# A Minibinder for a *Rotaria socialis* PDZ Domain-Containing Protein

Target, the PDZ domain-containing protein from *Rotaria socialis*: MSTYTMLHVTIQRDSNSVPWGFRMAGGRDHGGPLQIQTVNPNSLSERCGMRTNDYILRIGQISAEFLQHQEAHELIKRQSNVLDLILQRGAVPTTADYNSRANFPTHQPAQHRPPAHVVPQSQYQPPPQHHSSQVFI

Starting binder: PSYAERLRARRGPGLTVIDDPEDQRELMRMFMRMMRMMRQGPPYRNPNSPARRALDAALAAMEAFL

Every structure and binding result described here was computed by a model; none was measured in a laboratory.

## Y3V, I18H and Y44F

The starting design served as the first reference. In it, the binder's Tyr3, in the first helix, packed on the target's Ile86. Ile18, in the loop after the first strand, packed on target Met6, Leu7, His8 and Ile86, and its backbone hydrogen-bonded to Met6. Loop residue Tyr44 packed on and hydrogen-bonded to target Thr95.

The variant was computed to be neutral, and the reference stood. Val3 lost its hold on Ile86. His18 kept the backbone bond and its packing on Met6 and Ile86, while Phe44, lacking a hydroxyl, kept only the packing on Thr95.

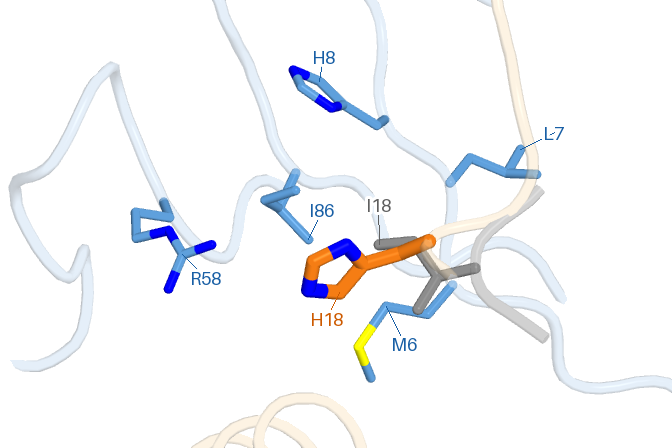
I18H with target residues Met6, Leu7, His8, Arg58 and Ile86; the old side chain is gray, the new one orange and the target blue. The close-ups each come from a single predicted structure, whose polar contacts are dashed; the text follows the consensus of the predictions, so the two can differ.

## M30V, F31R and F65Y

In the binder's second helix, Met30 packed on target Leu57 and Glu65, and Phe31 on Pro33, Tyr55, Leu57 and Gln88. Phe65, in the third helix, packed on target Tyr4.

This was a predicted loss, and the mutations were dropped. Arg31 hydrogen-bonded to target Tyr4 and Gln88, but gave up Pro33, Tyr55 and Leu57. Val30 kept only Leu57, and Tyr65 had no lasting contact. A charged side chain was probably a poor replacement for the aromatic ring among these largely nonpolar neighbors.

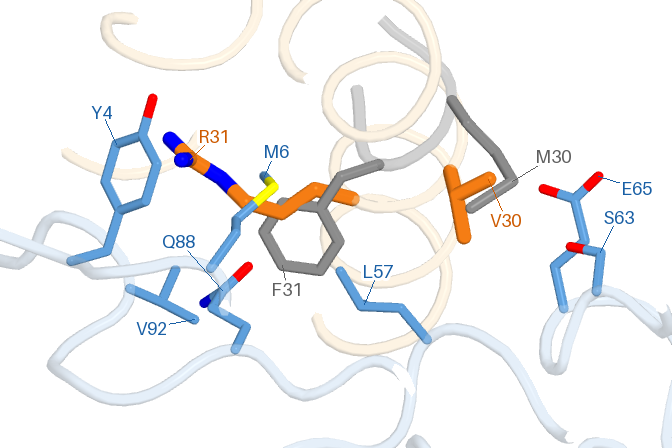
F31R and M30V with target residues Tyr4, Met6, Leu57, Ser63, Glu65, Gln88 and Val92.

## T16S, F31M and A51L

Thr16, in the binder's first strand, paired with target His8 through a backbone hydrogen bond. Phe31 had the contacts given above, and Ala51, in the third helix, had none that lasted.

The result was computed to be neutral; nothing was carried forward. Ser16 kept the backbone bond. Met31 held target Tyr55 and Gln88, traded Pro33 and Leu57 for Val92, and Leu51 newly packed on Thr95 and Tyr98. These gains and losses may have offset one another.

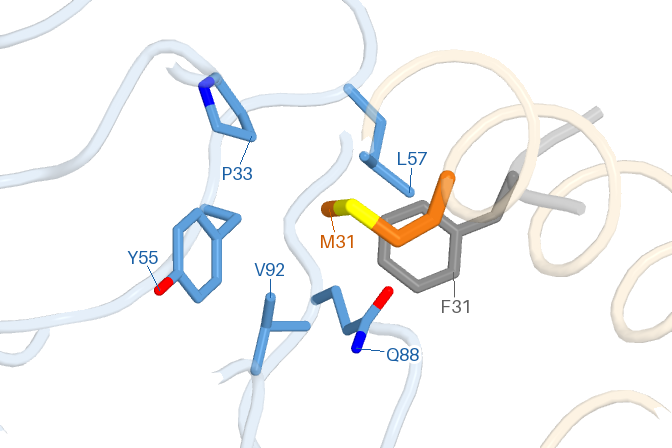
F31M with target residues Pro33, Tyr55, Leu57, Gln88 and Val92.

## Q24H and R33I

Both positions lie in the binder's second helix. Gln24 only grazed target Met6, whereas Arg33 packed on target Glu65 and formed a salt bridge with it.

The pair was computed to be unfavorable, so the reference was kept. His24 packed on target Tyr4 and Met6. Ile33 still packed on Glu65, and on Phe66, but it has no charge to pair with Glu65, which probably contributed to the loss.

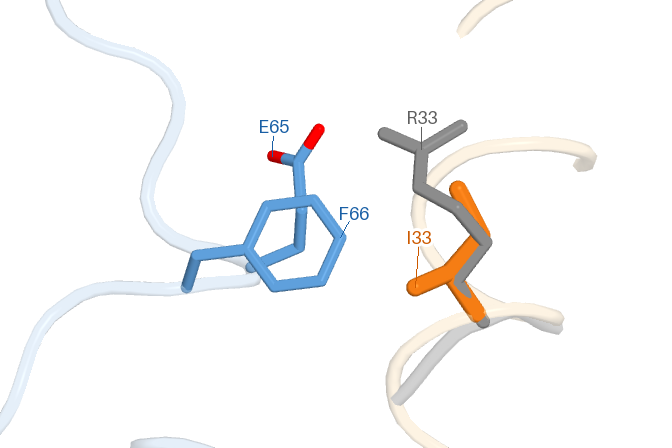
R33I with target residues Glu65 and Phe66, the old binder laid onto the new pose.

## G12A and L27F

Loop residue Gly12 made faint contact with target Thr10 and Gln12. Leu27, in the second helix, packed on target Met6, Leu57 and Ile86.

The model found no real difference, and the reference remained in place. Phe27 packed on the same three residues, and Ala12 still brushed Thr10. The unchanged nonpolar contacts at position 27 fit a neutral result.

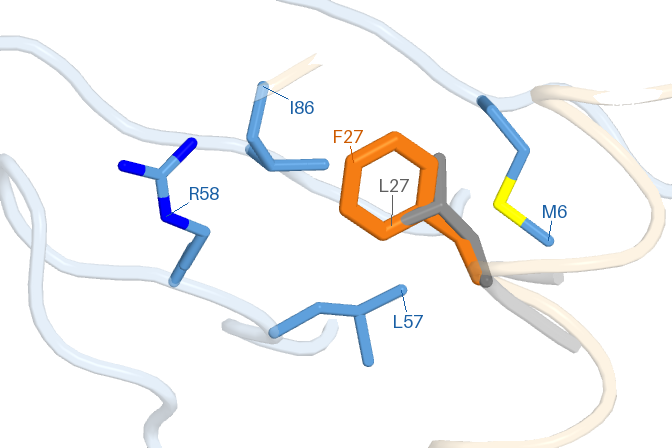
L27F with target residues Met6, Leu57, Arg58 and Ile86.

## I18L and A54Y

Ile18 still had its four packing partners and its backbone bond to target Met6. Ala54, in the third helix, packed on target Tyr98.

Together the mutations brought a predicted loss and were not kept. Leu18 preserved every listed contact, so the contacts at that position do not explain the result. Tyr54 lost its hold on Tyr98, perhaps because the larger side chain fitted poorly there.

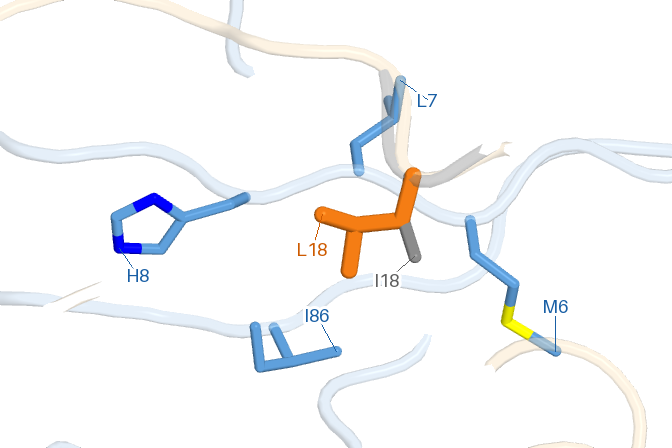
I18L with target residues Met6, Leu7, His8 and Ile86.

## L27V and F31V

In the second helix, Leu27 packed on target Met6, Leu57 and Ile86, and Phe31 on Pro33, Tyr55, Leu57 and Gln88.

This variant was computed to be favorable, and both mutations were carried into a new reference. Val27 kept Met6 and Ile86; Val31 kept Leu57 and Gln88 and added Pro93. The binder shifted, and Met30 now reached target Arg58 and Ile86. The smaller side chains may have allowed this resettling, but the two effects cannot be separated.

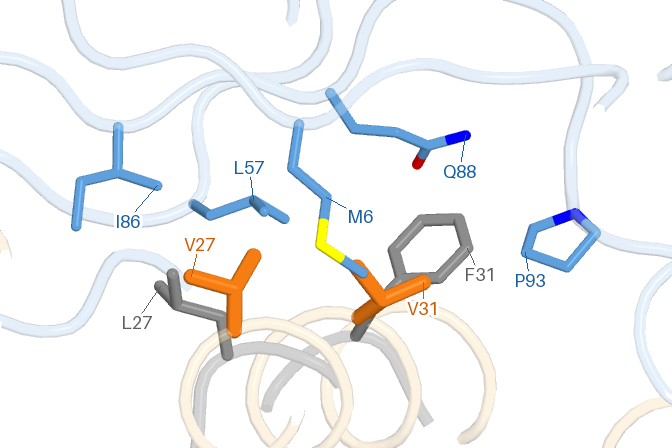
F31V and L27V with target residues Met6, Leu57, Ile86, Gln88 and Pro93, the old binder laid onto the new pose.

## E5A and I18T

Glu5, in the first helix, only brushed target Gln61. Ile18 remained packed on target Met6, Leu7, His8 and Ile86.

The outcome was a large predicted loss, and the reference did not change. Thr18 kept its backbone bond to Met6 and its packing on Met6 and Leu7, but lost His8 and Ile86, plausibly because threonine offers less nonpolar surface. Ala5 made no lasting contact, and Met30 let go of Arg58 and Ile86.

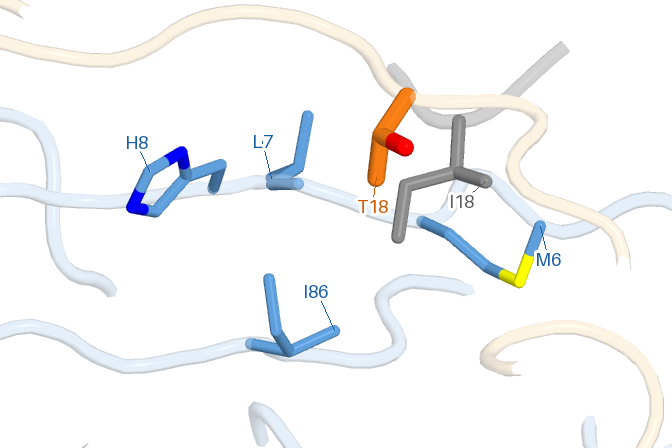
I18T with target residues Met6, Leu7, His8 and Ile86.

## L15W, V27Q and Y44W

Leu15, in the first strand, packed on target Leu7, Val9 and Gly49. Val27 packed on Met6 and Ile86, while Tyr44 now just grazed Val92.

The triple mutation was computed to be strongly unfavorable and was set aside. The model gave no reliable placement for the binder, so no new contacts can be read. Added bulk at Leu15 and a polar group at Val27 are both plausible causes, but neither was isolated.

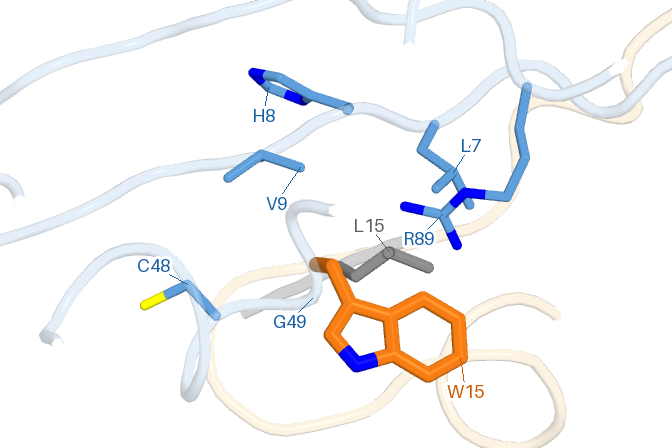
L15W with target residues Leu7, His8, Val9, Cys48, Gly49 and Arg89.

## R8D, V27M and F65E

In this reference, Arg8 of the first helix formed a salt bridge with target Asp84. Val27 packed on target Met6 and Ile86, and Phe65 on Tyr98, Arg101, Asn103 and Phe104.

A large predicted loss followed, leaving the reference as it was. Met27 kept both partners, but Asp8 and Glu65 held none. Placing a negative charge at position 8, opposite Asp84, probably hurt, though the effect of Glu65 cannot be separated from it.

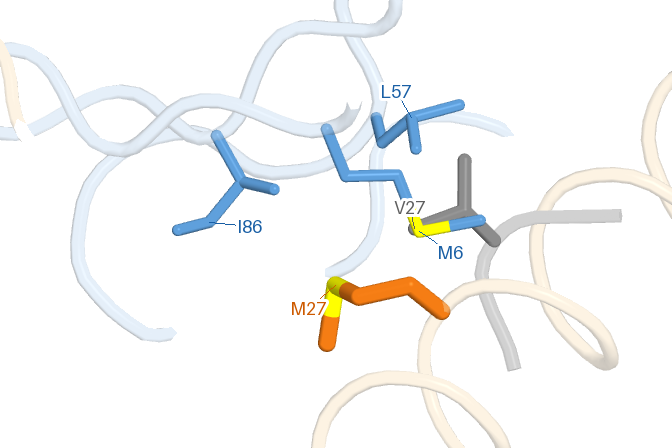
V27M with target residues Met6, Leu57 and Ile86.

## M34Q and A57L

Met34, in the second helix, packed on target Pro33, Tyr55 and Leu57. Ala57, in the third, barely met Thr95.

The change was computed to be unfavorable and went no further. Gln34 turned to target Ile62 and Ser63, while Leu57 of the binder gained packing on Tyr98. The polar side chain at position 34 was probably a weaker match for the nonpolar surface that methionine had covered.

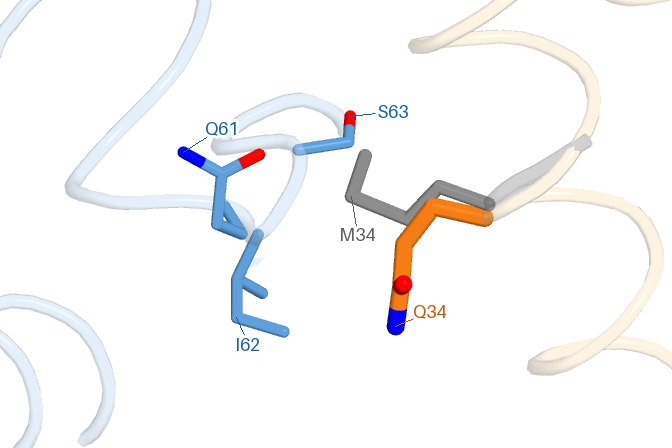
M34Q with target residues Gln61, Ile62 and Ser63, the old binder laid onto the new pose.

## M35F and Y44Q

Met35, in the second helix, packed on target Val92 and Pro93; loop residue Tyr44 touched Val92 only lightly.

The model predicted a large loss, and the reference held. Phe35 kept Val92 but not Pro93. Gln44 gained a hydrogen bond to the backbone of target Gly31, which evidently did not compensate. As the pose shifted, Met28 lost Tyr98, and Met30 lost Leu57 and Ile86; the rigid bulk of Phe35 may have contributed.

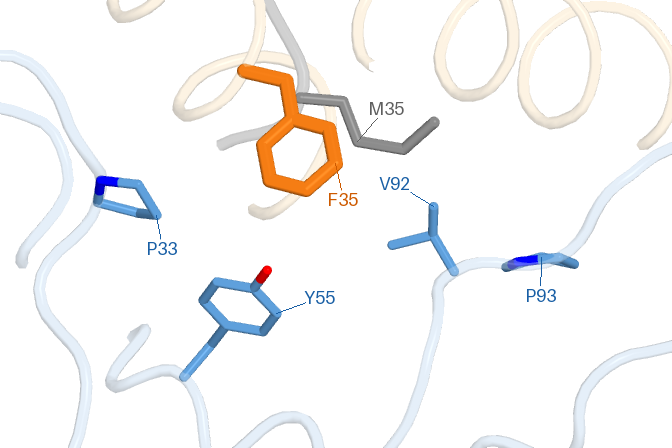
M35F with target residues Pro33, Tyr55, Val92 and Pro93.

## E26D, R33L and P42Q

Glu26, in the second helix, lightly touched target Arg58. Arg33 held its salt bridge with Glu65, and loop residue Pro42 had no lasting contact.

This combination was computed to be strongly unfavorable and was discarded. None of the three new side chains kept a lasting target contact. Uncharged Leu33 could not replace the salt bridge, a likely part of the loss.

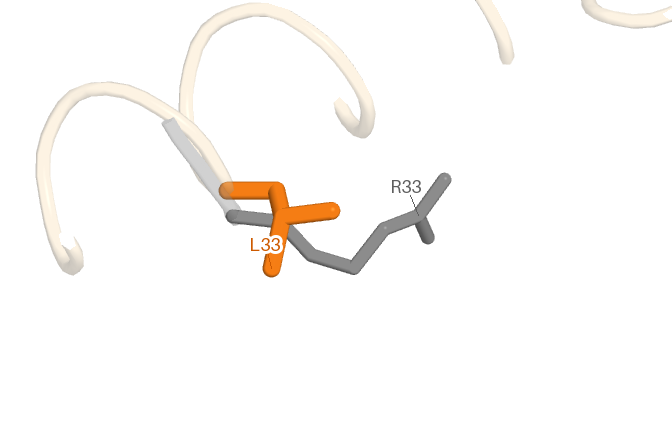
R33L, the old binder laid onto the new pose, with no target residue close enough to be drawn.

## Q24R and M62L

Gln24 now packed on target Met6 and Phe104. Met62, in the third helix, packed on Pro93 and Tyr98.

The pair gave a predicted loss, and the reference was retained. Arg24 only skimmed Met6, and Leu62 kept Pro93 but lost Tyr98. The reduced nonpolar packing may explain the result, without showing which mutation mattered more.

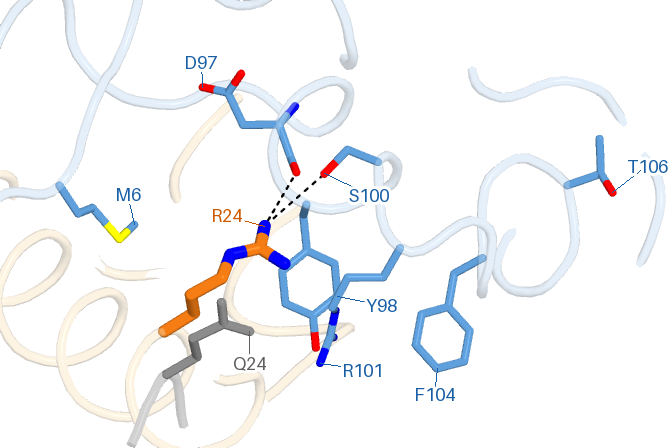
Q24R with target residues Met6, Asp97, Tyr98, Ser100, Arg101, Phe104 and Thr106.

## R33Y, L55V and A58E

Arg33 was still paired with target Glu65. In the third helix, Leu55 lightly touched Val92, and Ala58 packed on Thr94.

The variant was computed to be far less favorable, and the reference stayed. Tyr33 packed on Glu65 but, being uncharged, formed no salt bridge, a probable contributor. Val55 just met Pro93, and Glu58 left Thr94 for faint contacts with Met1, Ser2 and Tyr4.

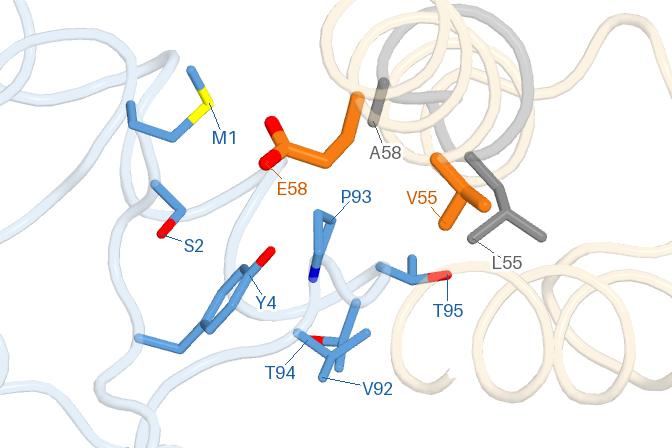
A58E and L55V with target residues Met1, Ser2, Tyr4, Val92, Pro93, Thr94 and Thr95.

## T16S, Q24R and V31M

Thr16 held its backbone bond to target His8. Gln24 packed on Met6 and Phe104, and Val31 on Leu57, Gln88 and Pro93.

Here the model returned a predicted gain, and all three mutations entered a new reference. Ser16 kept the backbone bond, and Arg24 kept Met6 but not Phe104. Met31 held its earlier partners and added Tyr4 and Met6. Its longer nonpolar side chain may have helped, although the trial did not isolate it.

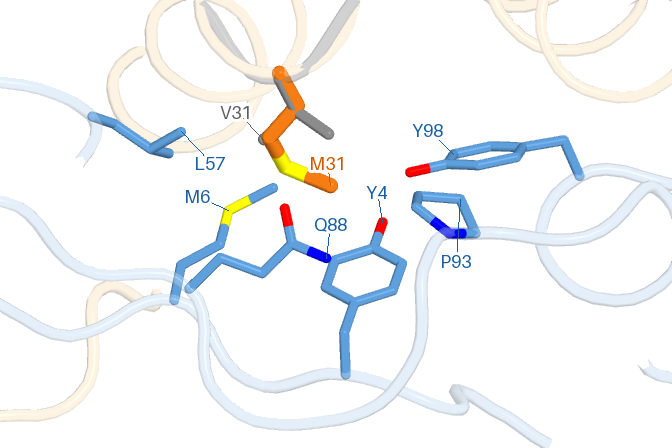
V31M with target residues Tyr4, Met6, Leu57, Gln88, Pro93 and Tyr98.

## S16I and R24Q

Ser16 contributed its backbone bond to target His8, and Arg24 packed on Met6.

The swap was computed to be neutral, so the reference was unchanged. Ile16 kept the same backbone bond, and Gln24 packed on Met6 and regained Phe104. Since the bond at position 16 comes from the backbone, it probably depends little on the side chain.

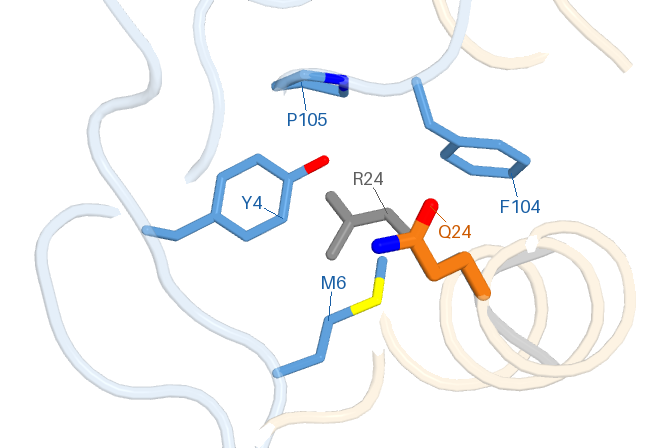
R24Q with target residues Tyr4, Met6, Phe104 and Pro105.

## M30L, P50A and M62L

Met30 packed on target Leu57, Arg58 and Ile86, and Met62 on Pro93 and Tyr98. Pro50, in the third helix, had no lasting contact.

The result was a predicted loss, and the mutations were rejected. Leu30 lost Ile86, Leu62 lost Pro93, and Ala50 remained without contact. Met31 also let go of Met6 and Leu57. Leucine's shorter reach may have cost packing at positions 30 and 62.

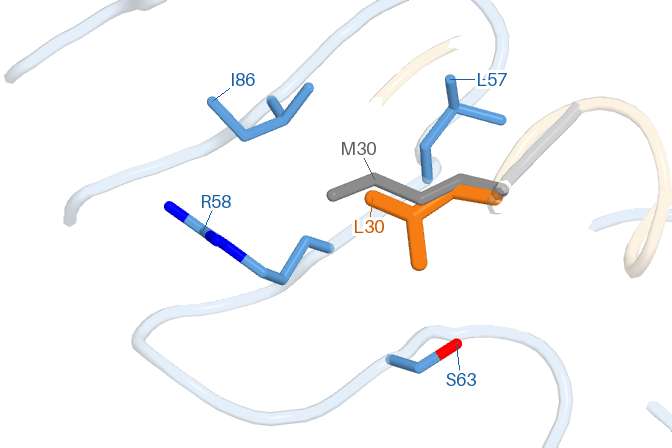
M30L with target residues Leu57, Arg58, Ser63 and Ile86.

## The final design

The best design was the reference carrying T16S, Q24R, L27V and F31M, with a large predicted gain over the starting binder.

Final binder: PSYAERLRARRGPGLSVIDDPEDRREVMRMMMRMMRMMRQGPPYRNPNSPARRALDAALAAMEAFL

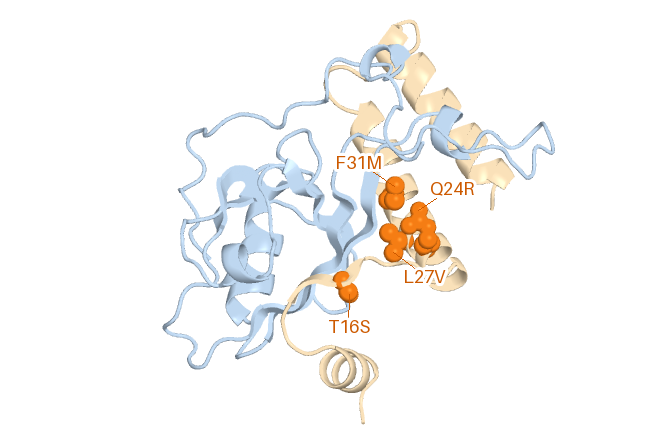
The whole final complex, with the target pale blue, the binder pale orange and the side chains that differ from the start shown as orange spheres.

## What this target wants from a binder

No mutation was tested alone, so these lessons are what the predictions favor, not proven rules.

The binder's first strand and the loop after it should keep their backbone bonds to target Thr10, His8 and Met6, made by residues 14, 16 and 18. Position 16 tolerated threonine, serine and isoleucine. Isoleucine suits position 18: threonine and leucine appeared in losing variants, although histidine was neutral.

The second helix needs mostly nonpolar side chains. Valine at 27 and methionine at 31 belong to the best design, and methionines at 30, 34 and 35 cover Leu57, Ile86, Pro33 and Val92. Arginine at 31 and glutamine at 27 or 34 accompanied losses. Position 24 accepted either glutamine or arginine.

Arginine at 33 is the clearest charged requirement, facing target Glu65. Isoleucine, leucine and tyrosine there all came with predicted losses, each time alongside other mutations.

In the third helix, methionine at 62 and phenylalanine at 65 are favored near Pro93 and Tyr98. Leucine at 62 appeared in two losing variants, as did tyrosine and glutamate, once each, at 65.

The predictions advise against removing the positive charge at 33, adding a negative one at 8 near Asp84, or placing polar groups on the second helix's nonpolar face. Extra bulk at 15 or 35 also looks risky, though those losses were shared with other mutations.